The target was a thioredoxin-like fold domain-containing protein from Bacillota.

Target sequence: MTVQLVEMKNPCQSCIIVSDLMISLFEKIKPEYPDVDFIITIIEKPEEIRKIQGLEVEIFPAVLINDEQITCGNILHRRQLKSYIDIRR

Starting minibinder sequence: GPSEEEELIRRLARIVRRMMEAMRRILNELREQVDEDDEDMRELIEEYLEMLQFIESRQDKDSLAWYFAAYYILMKIYAQIMELVAELQ

In silico complex, binder last:
């Protein structure tokens, strides 16, 4: 199982704030999910977007679990993210 | 004299400050309503307080772009807090 945060290399200022919050969230819950791969993917060029399996809405930062897009630019809190992970385990 | 940009920054900073104060007040009131044994809800409230503190700690006092971004992100978090208020009703 993978939980992936996808972001653009040069994001807008609000995207930076969301990304920082989500990275902090990933680090906080990692210890509770030792079998889950938490991945940060940075897209440098627009053509690389097509290579992201499961990305349907190109609004960043985006959270994907395995090949399913969970968010597009919105903030998750700990309870939400854990719930998404738990029903997919 | 102070530029139009500097005046706009000061106005936005005041708005952002008042938003954060109002959101903290709502979160503190929620914390008083939640059962002492409901650790999940109490932890969620603390997480929102931590998000507000994080945003404040990343403040760039000379950046109009930062204050616009902060306002936008705070509106999103406010919406989530209001959903939490509704859940407790």

All structures and binding effects described here were predicted by computation, and none was measured.

The first step combined M41->D and E47->L, and the variant was predicted to associate far less readily than its parent, the starting design. On helix 2 of the binder, M41 had only grazed target R79, while E47 had rested against target H77 and R78 and hydrogen-bonded to the R78 backbone. Leucine's side chain cannot make that bond, which was one possible cause. The variant had no reliable bound structure, however, and neither mutation could be singled out.

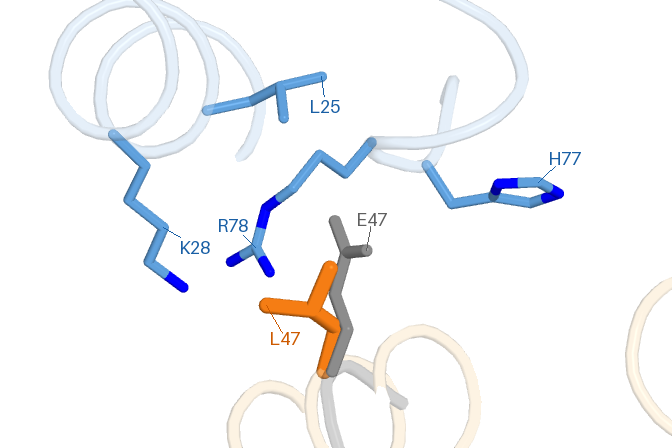
E47->L laid onto the parent's pose near target L25, K28, H77 and R78, with the old side chain gray, the new one orange and target residues blue. Throughout, dashed lines are the polar contacts of just the one model drawn; only those that persist from model to model count as bonds in the text.

Pairing E47->T with L84->Q reduced predicted affinity. L84, on binder helix 3, had made no lasting contact with the target. Threonine is polar but shorter than glutamate, so it may have failed to reach the backbone of target R78. Again, the complex could not be modelled with confidence.

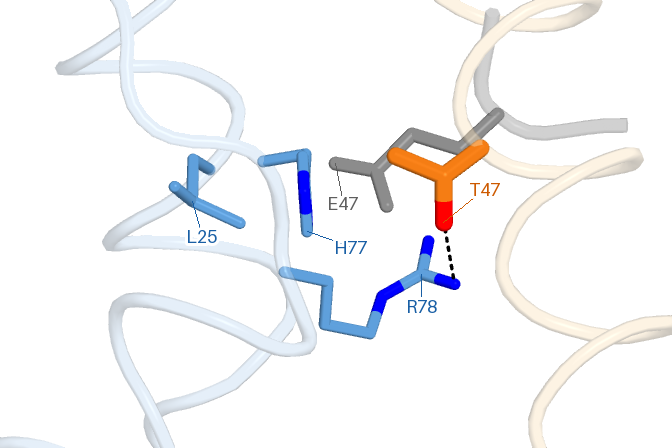
E47->T beside target L25, H77 and R78.

M41->E with Q80->V was computed to give a worse binder. Binder Q80, on helix 3, had hydrogen-bonded to the backbone of target I75, which valine's side chain cannot do. Position 41 had meanwhile traded a greasy side chain for a charged one. Either might have mattered, and no dependable pose emerged to distinguish them.

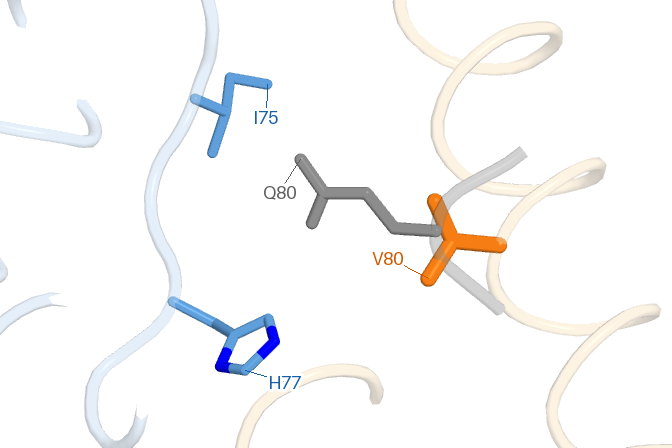
Q80->V near target I75 and H77.

A65->L left the binder no more or less sticky in the prediction, and the parent was retained. On helix 3, alanine and leucine alike only brushed target Q13, so the added bulk found no new surface to cover.

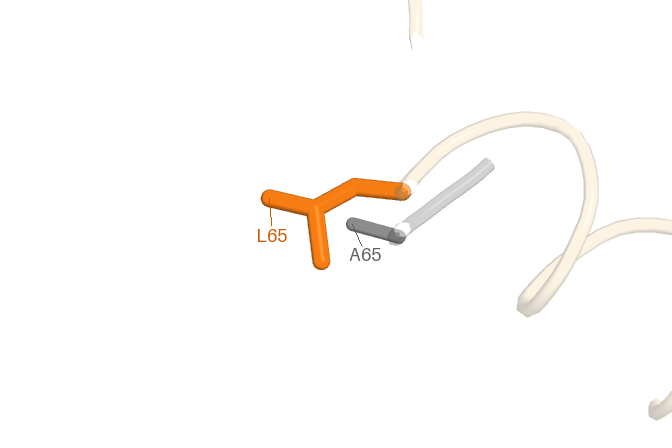
A65->L, with no target residue near enough to be drawn.

With Y72->E and Q80->F, the binder was predicted to associate more readily, and this variant became the parent. On helix 3, Y72 had packed against target S14, which glutamate scarcely reached. F80 gave up the hydrogen bond to target I75 and instead lay against I75, L76 and H77. Elsewhere, binder L44 met target R79 and binder K76 hydrogen-bonded to target N74, while binder M51 and I77 left I75 and binder I73 left S14. A broad aromatic ring covering the target's loop was a plausible source of the gain, although the two mutations were not tested apart.

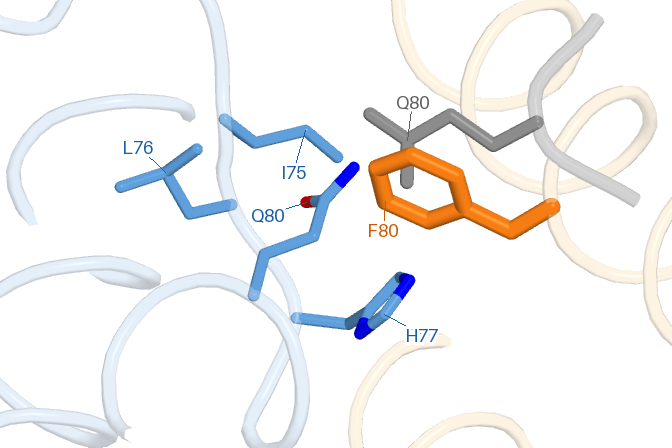
Q80->F among target I75, L76, H77 and Q80.

The next step, R58->K with I73->N, lowered predicted affinity. R58 on helix 2 had formed a salt bridge with target D20; lysine kept the charge but hardly met the aspartate. On helix 3, N73 still touched target I17, as isoleucine had, and added a hydrogen bond to S14, while binder K76 lost its bond to target N74. The new bond apparently did not repay the lost interactions or the cost of placing an amide against a hydrophobic residue.

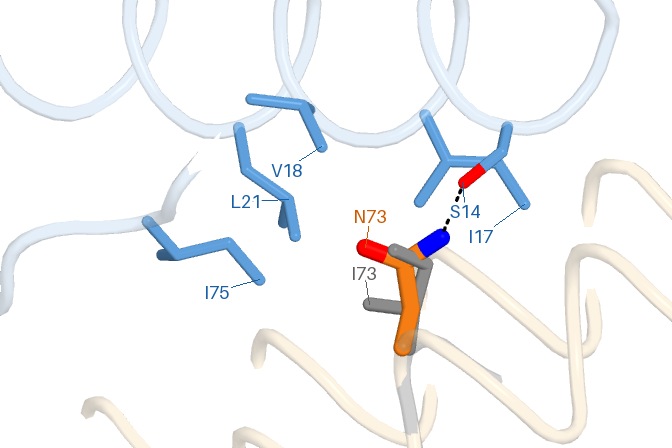
I73->N near target S14, I17, V18, L21 and I75.

F54->N alone was predicted to make a much worse binder. F54, on helix 2, had packed against target D20 and L21. The variant could not be placed confidently on the target, but a small polar amide would be a poor cover for leucine, suggesting that this position needed a hydrophobic side chain.

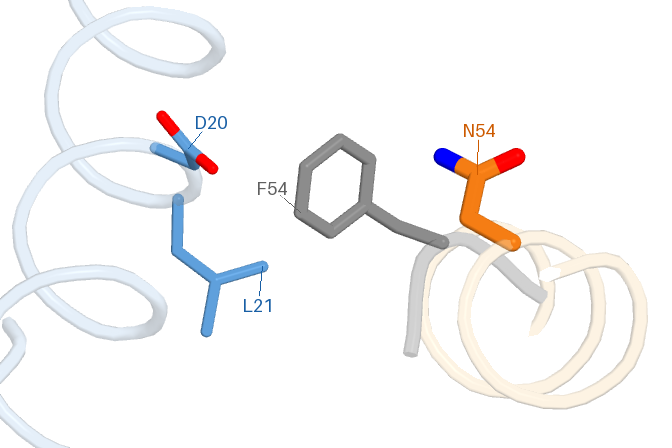
F54->N laid onto the parent's pose beside target D20 and L21.

Y48->F rendered the binder stickier in the model and was carried forward. Both rings packed from helix 2 against target H77, so the contacts did not explain the gain. The mutation removed only a hydroxyl, which may have been costly to shield from water.

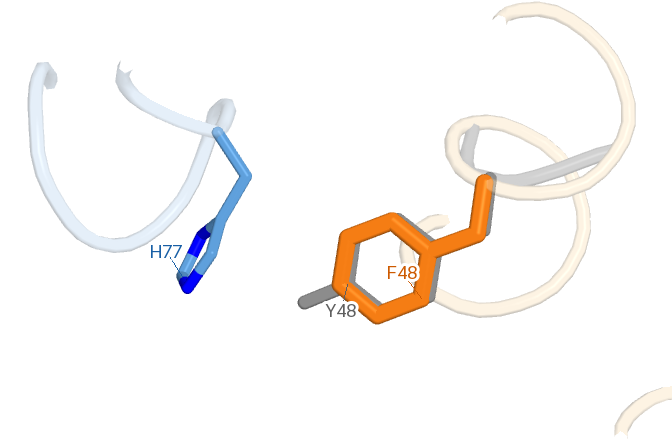
Y48->F beside target H77.

The variant carrying V34->A and E47->N was expected to associate more readily and became the new parent. Position 34, in a binder loop, had no steady contact with the target before or after. N47 no longer packed on target H77, but it stayed against R78 and kept the backbone hydrogen bond. Binder K76 lost its packing on target N74 and I75, and binder F80 lost L76. These contacts gave no clear reason for the improvement, though they suggested that a neutral amide could take over the glutamate's bonding role.

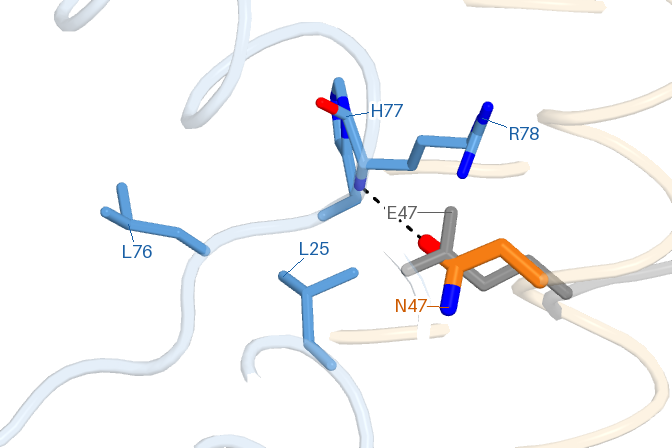
E47->N near target L25, L76, H77 and R78.

F54->I enhanced predicted affinity and was kept. Isoleucine held on to target L21 but no longer pressed on D20. Its binder neighbor I55 gained contact with target I17, while binder E50 lost a salt bridge with target K28. Taken with the asparagine result, this suggested that position 54 needed hydrophobic character without needing a ring, and that a more compact side chain let helix 2 settle better.

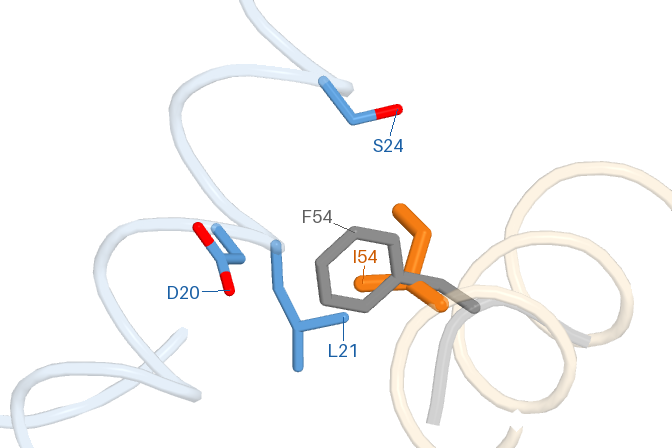
F54->I near target D20, L21 and S24.

F48->H with E72->D was computed to give a far worse binder. Histidine still packed on target H77, and aspartate, like glutamate, only skimmed S14. Binder K76 lost its hydrogen bond to target N74, and binder E50 regained target K28. Such modest shifts did not account for so large a loss. A polar ring at 48 may have been unwelcome, consistent with phenylalanine outperforming tyrosine, but aspartate could also have destabilized helix 3.

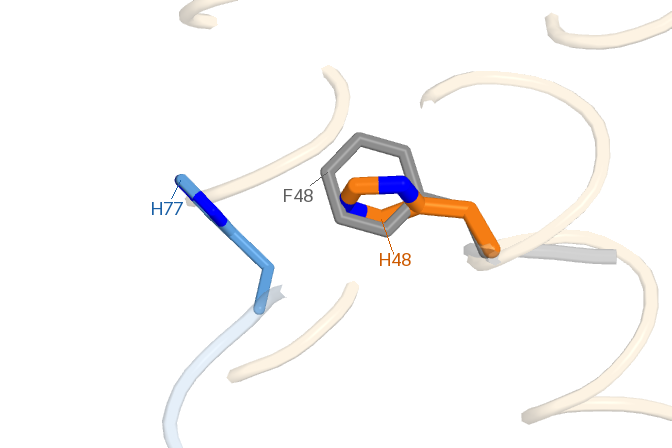
F48->H beside target H77.

S63->N with K76->E made the binder neither more nor less sticky in the prediction, so the parent stayed. Loop position 63 only grazed target Q13 in either form. On helix 3, E76 packed on target I75 where K76 had hydrogen-bonded to N74. Binder M51 also regained I75, and binder W66 left Q13. The bond to N74 therefore seemed replaceable.

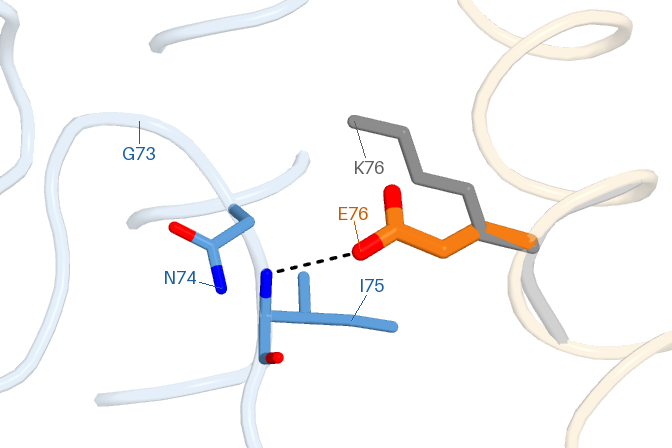
K76->E near target G73, N74 and I75.

The D40->E variant was predicted to associate as readily as the parent and was not kept. D40, on helix 2, had formed a salt bridge with target R79. The longer glutamate paired with R78 and K82 instead, but also approached the negatively charged target E32. Attraction and repulsion may have roughly cancelled.

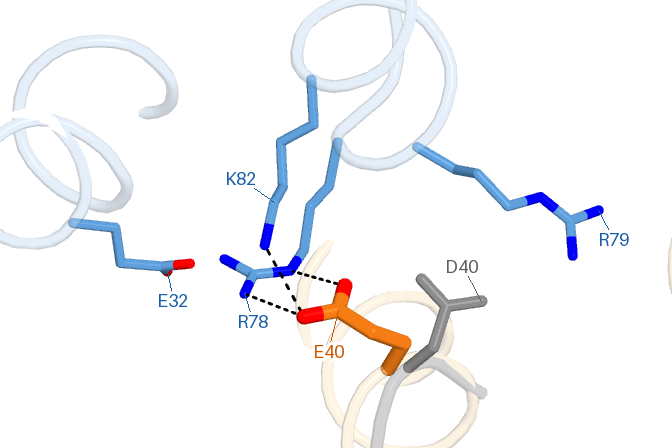
D40->E among target E32, R78, R79 and K82.

Combining G1->S with D40->E was neutral for predicted affinity, and the parent was unchanged. Neither glycine nor serine at the binder's N-terminus engaged the target. E40 again exchanged target R79 for R78 and K82 while sitting close to E32.

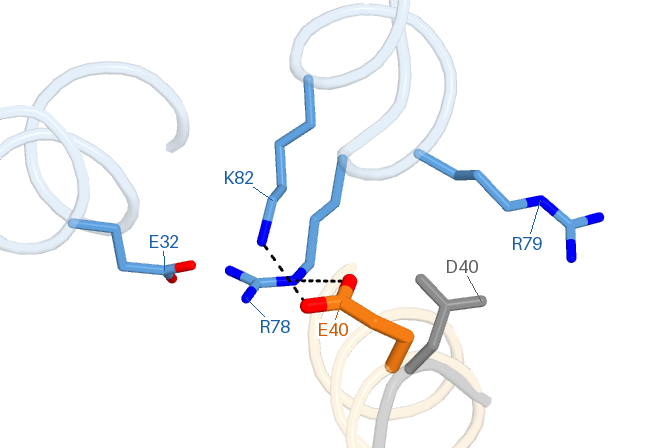
D40->E, from the variant with G1->S, near target E32, R78, R79 and K82.

D40->E with I73->V was probably a neutral change for binding, according to the model, and was not adopted. Valine packed on target I17 as isoleucine had. This time E40 lost the bridge to target R79 without finding another steady partner, hinting that the charge pairs at this edge contributed little.

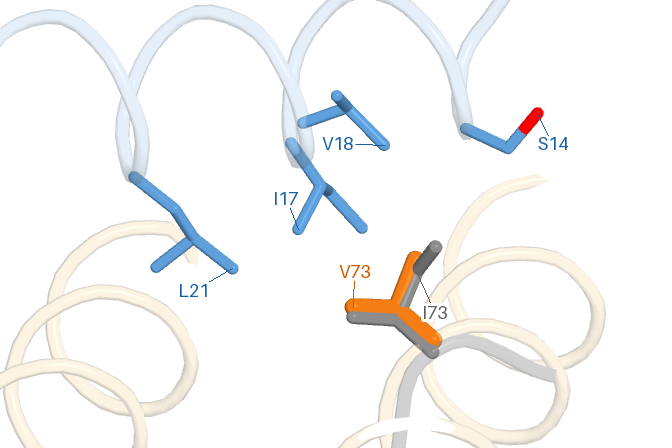
I73->V, from the variant with D40->E, near target S14, I17, V18 and L21.

E21->A left the binder's predicted stickiness about the same, and the parent stood. This position lay on binder helix 1, where neither side chain made a lasting contact with the target.

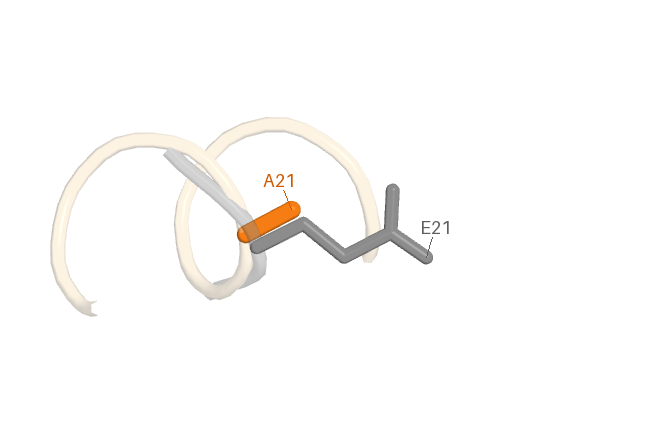
E21->A, with no target residue within drawing range.

The N47->A variant was predicted to associate far less readily. Asparagine had packed on target R78 and hydrogen-bonded to its backbone, whereas alanine hardly touched it. Binder E43 gained a salt bridge with R78 but also came near the like charge of target E32. As a lone mutation, this was the clearest evidence that position 47 mattered, most likely through its grip on R78.

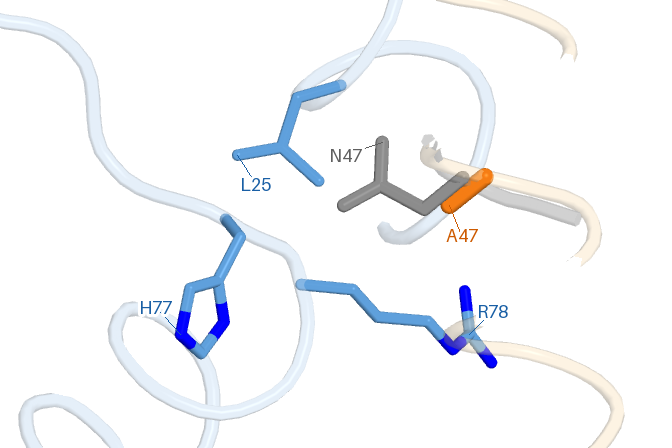
N47->A near target L25, H77 and R78.

I73->V on its own had no clear effect on predicted affinity and was not carried forward. Valine preserved the packing on target I17, although binder W66 lost contact with target Q13. A slightly smaller hydrophobic side chain seemed to be enough here.

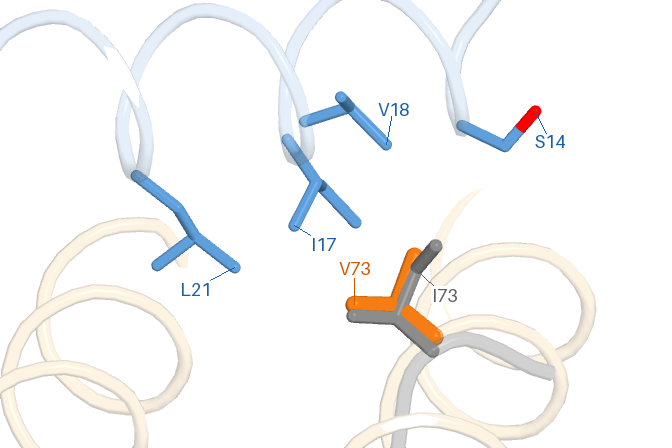
I73->V alone, near target S14, I17, V18 and L21.

N47->H with F80->L was computed to give a worse binder. Histidine kept the hydrogen bond and packing with target R78 and also reached L25, K28 and H77. Leucine stayed on target I75 and H77 but lost the contact that phenylalanine had made with target Q80. Binder E50, I55 and E72 gained contacts with target K28, L21 and S14, respectively. More contacts thus did not mean a better design. Histidine may have crowded its site, or leucine may have covered the loop less well.

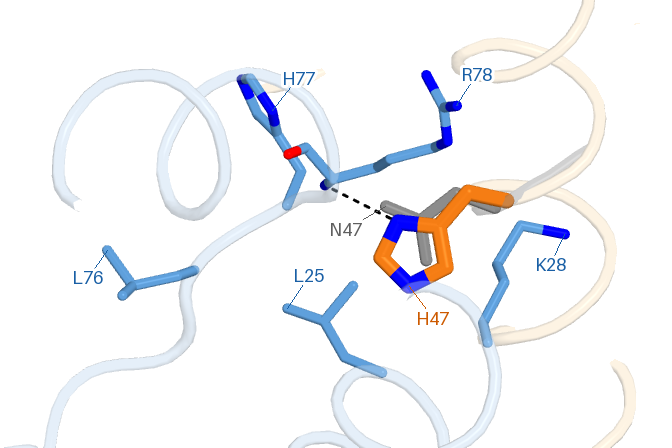
N47->H among target L25, K28, L76, H77 and R78.

The best design overall was the parent established by F54->I. It carried V34->A, E47->N, Y48->F, F54->I, Y72->E and Q80->F, had a confidently modelled interface, and was predicted to bind far better than the starting design.

Final sequence: GPSEEEELIRRLARIVRRMMEAMRRILNELREQADEDDEDMRELIENFLEMLQIIESRQDKDSLAWYFAAYEILMKIYAFIMELVAELQ

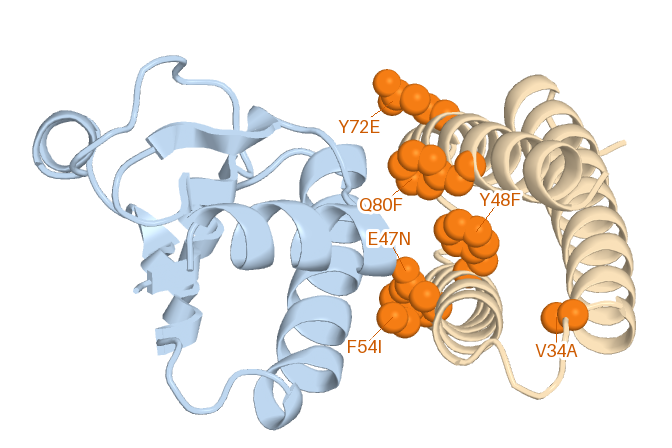
The whole final complex, with the target pale blue, the binder pale orange and the side chains that differed from the start as orange spheres.

The predictions favored a binder that used helices 2 and 3 to cover two regions of the target. Against the target helix bearing I17 and L21, they favored hydrophobic side chains at binder positions 51, 54, 55 and 73, with isoleucine the best tried at 54 and either isoleucine or valine serving at 73. Binder R58 paired with target D20 alongside this patch. Around the target loop bearing I75 and H77, the favored design placed L44, F48 and F80, and it used a compact amide at 47 to hydrogen-bond to the backbone of target R78.

The predictions argued most directly against asparagine at binder position 54 and alanine at 47. With less certainty, because other mutations came along, they also disfavored leucine, threonine or histidine at 47, histidine at 48, lysine at 58, asparagine at 73, and valine or leucine at 80. The mutations tried at binder positions 1, 21, 40, 63, 65 and 76 made little predicted difference, so the priorities were a close hydrophobic fit and the backbone hydrogen bond at target R78.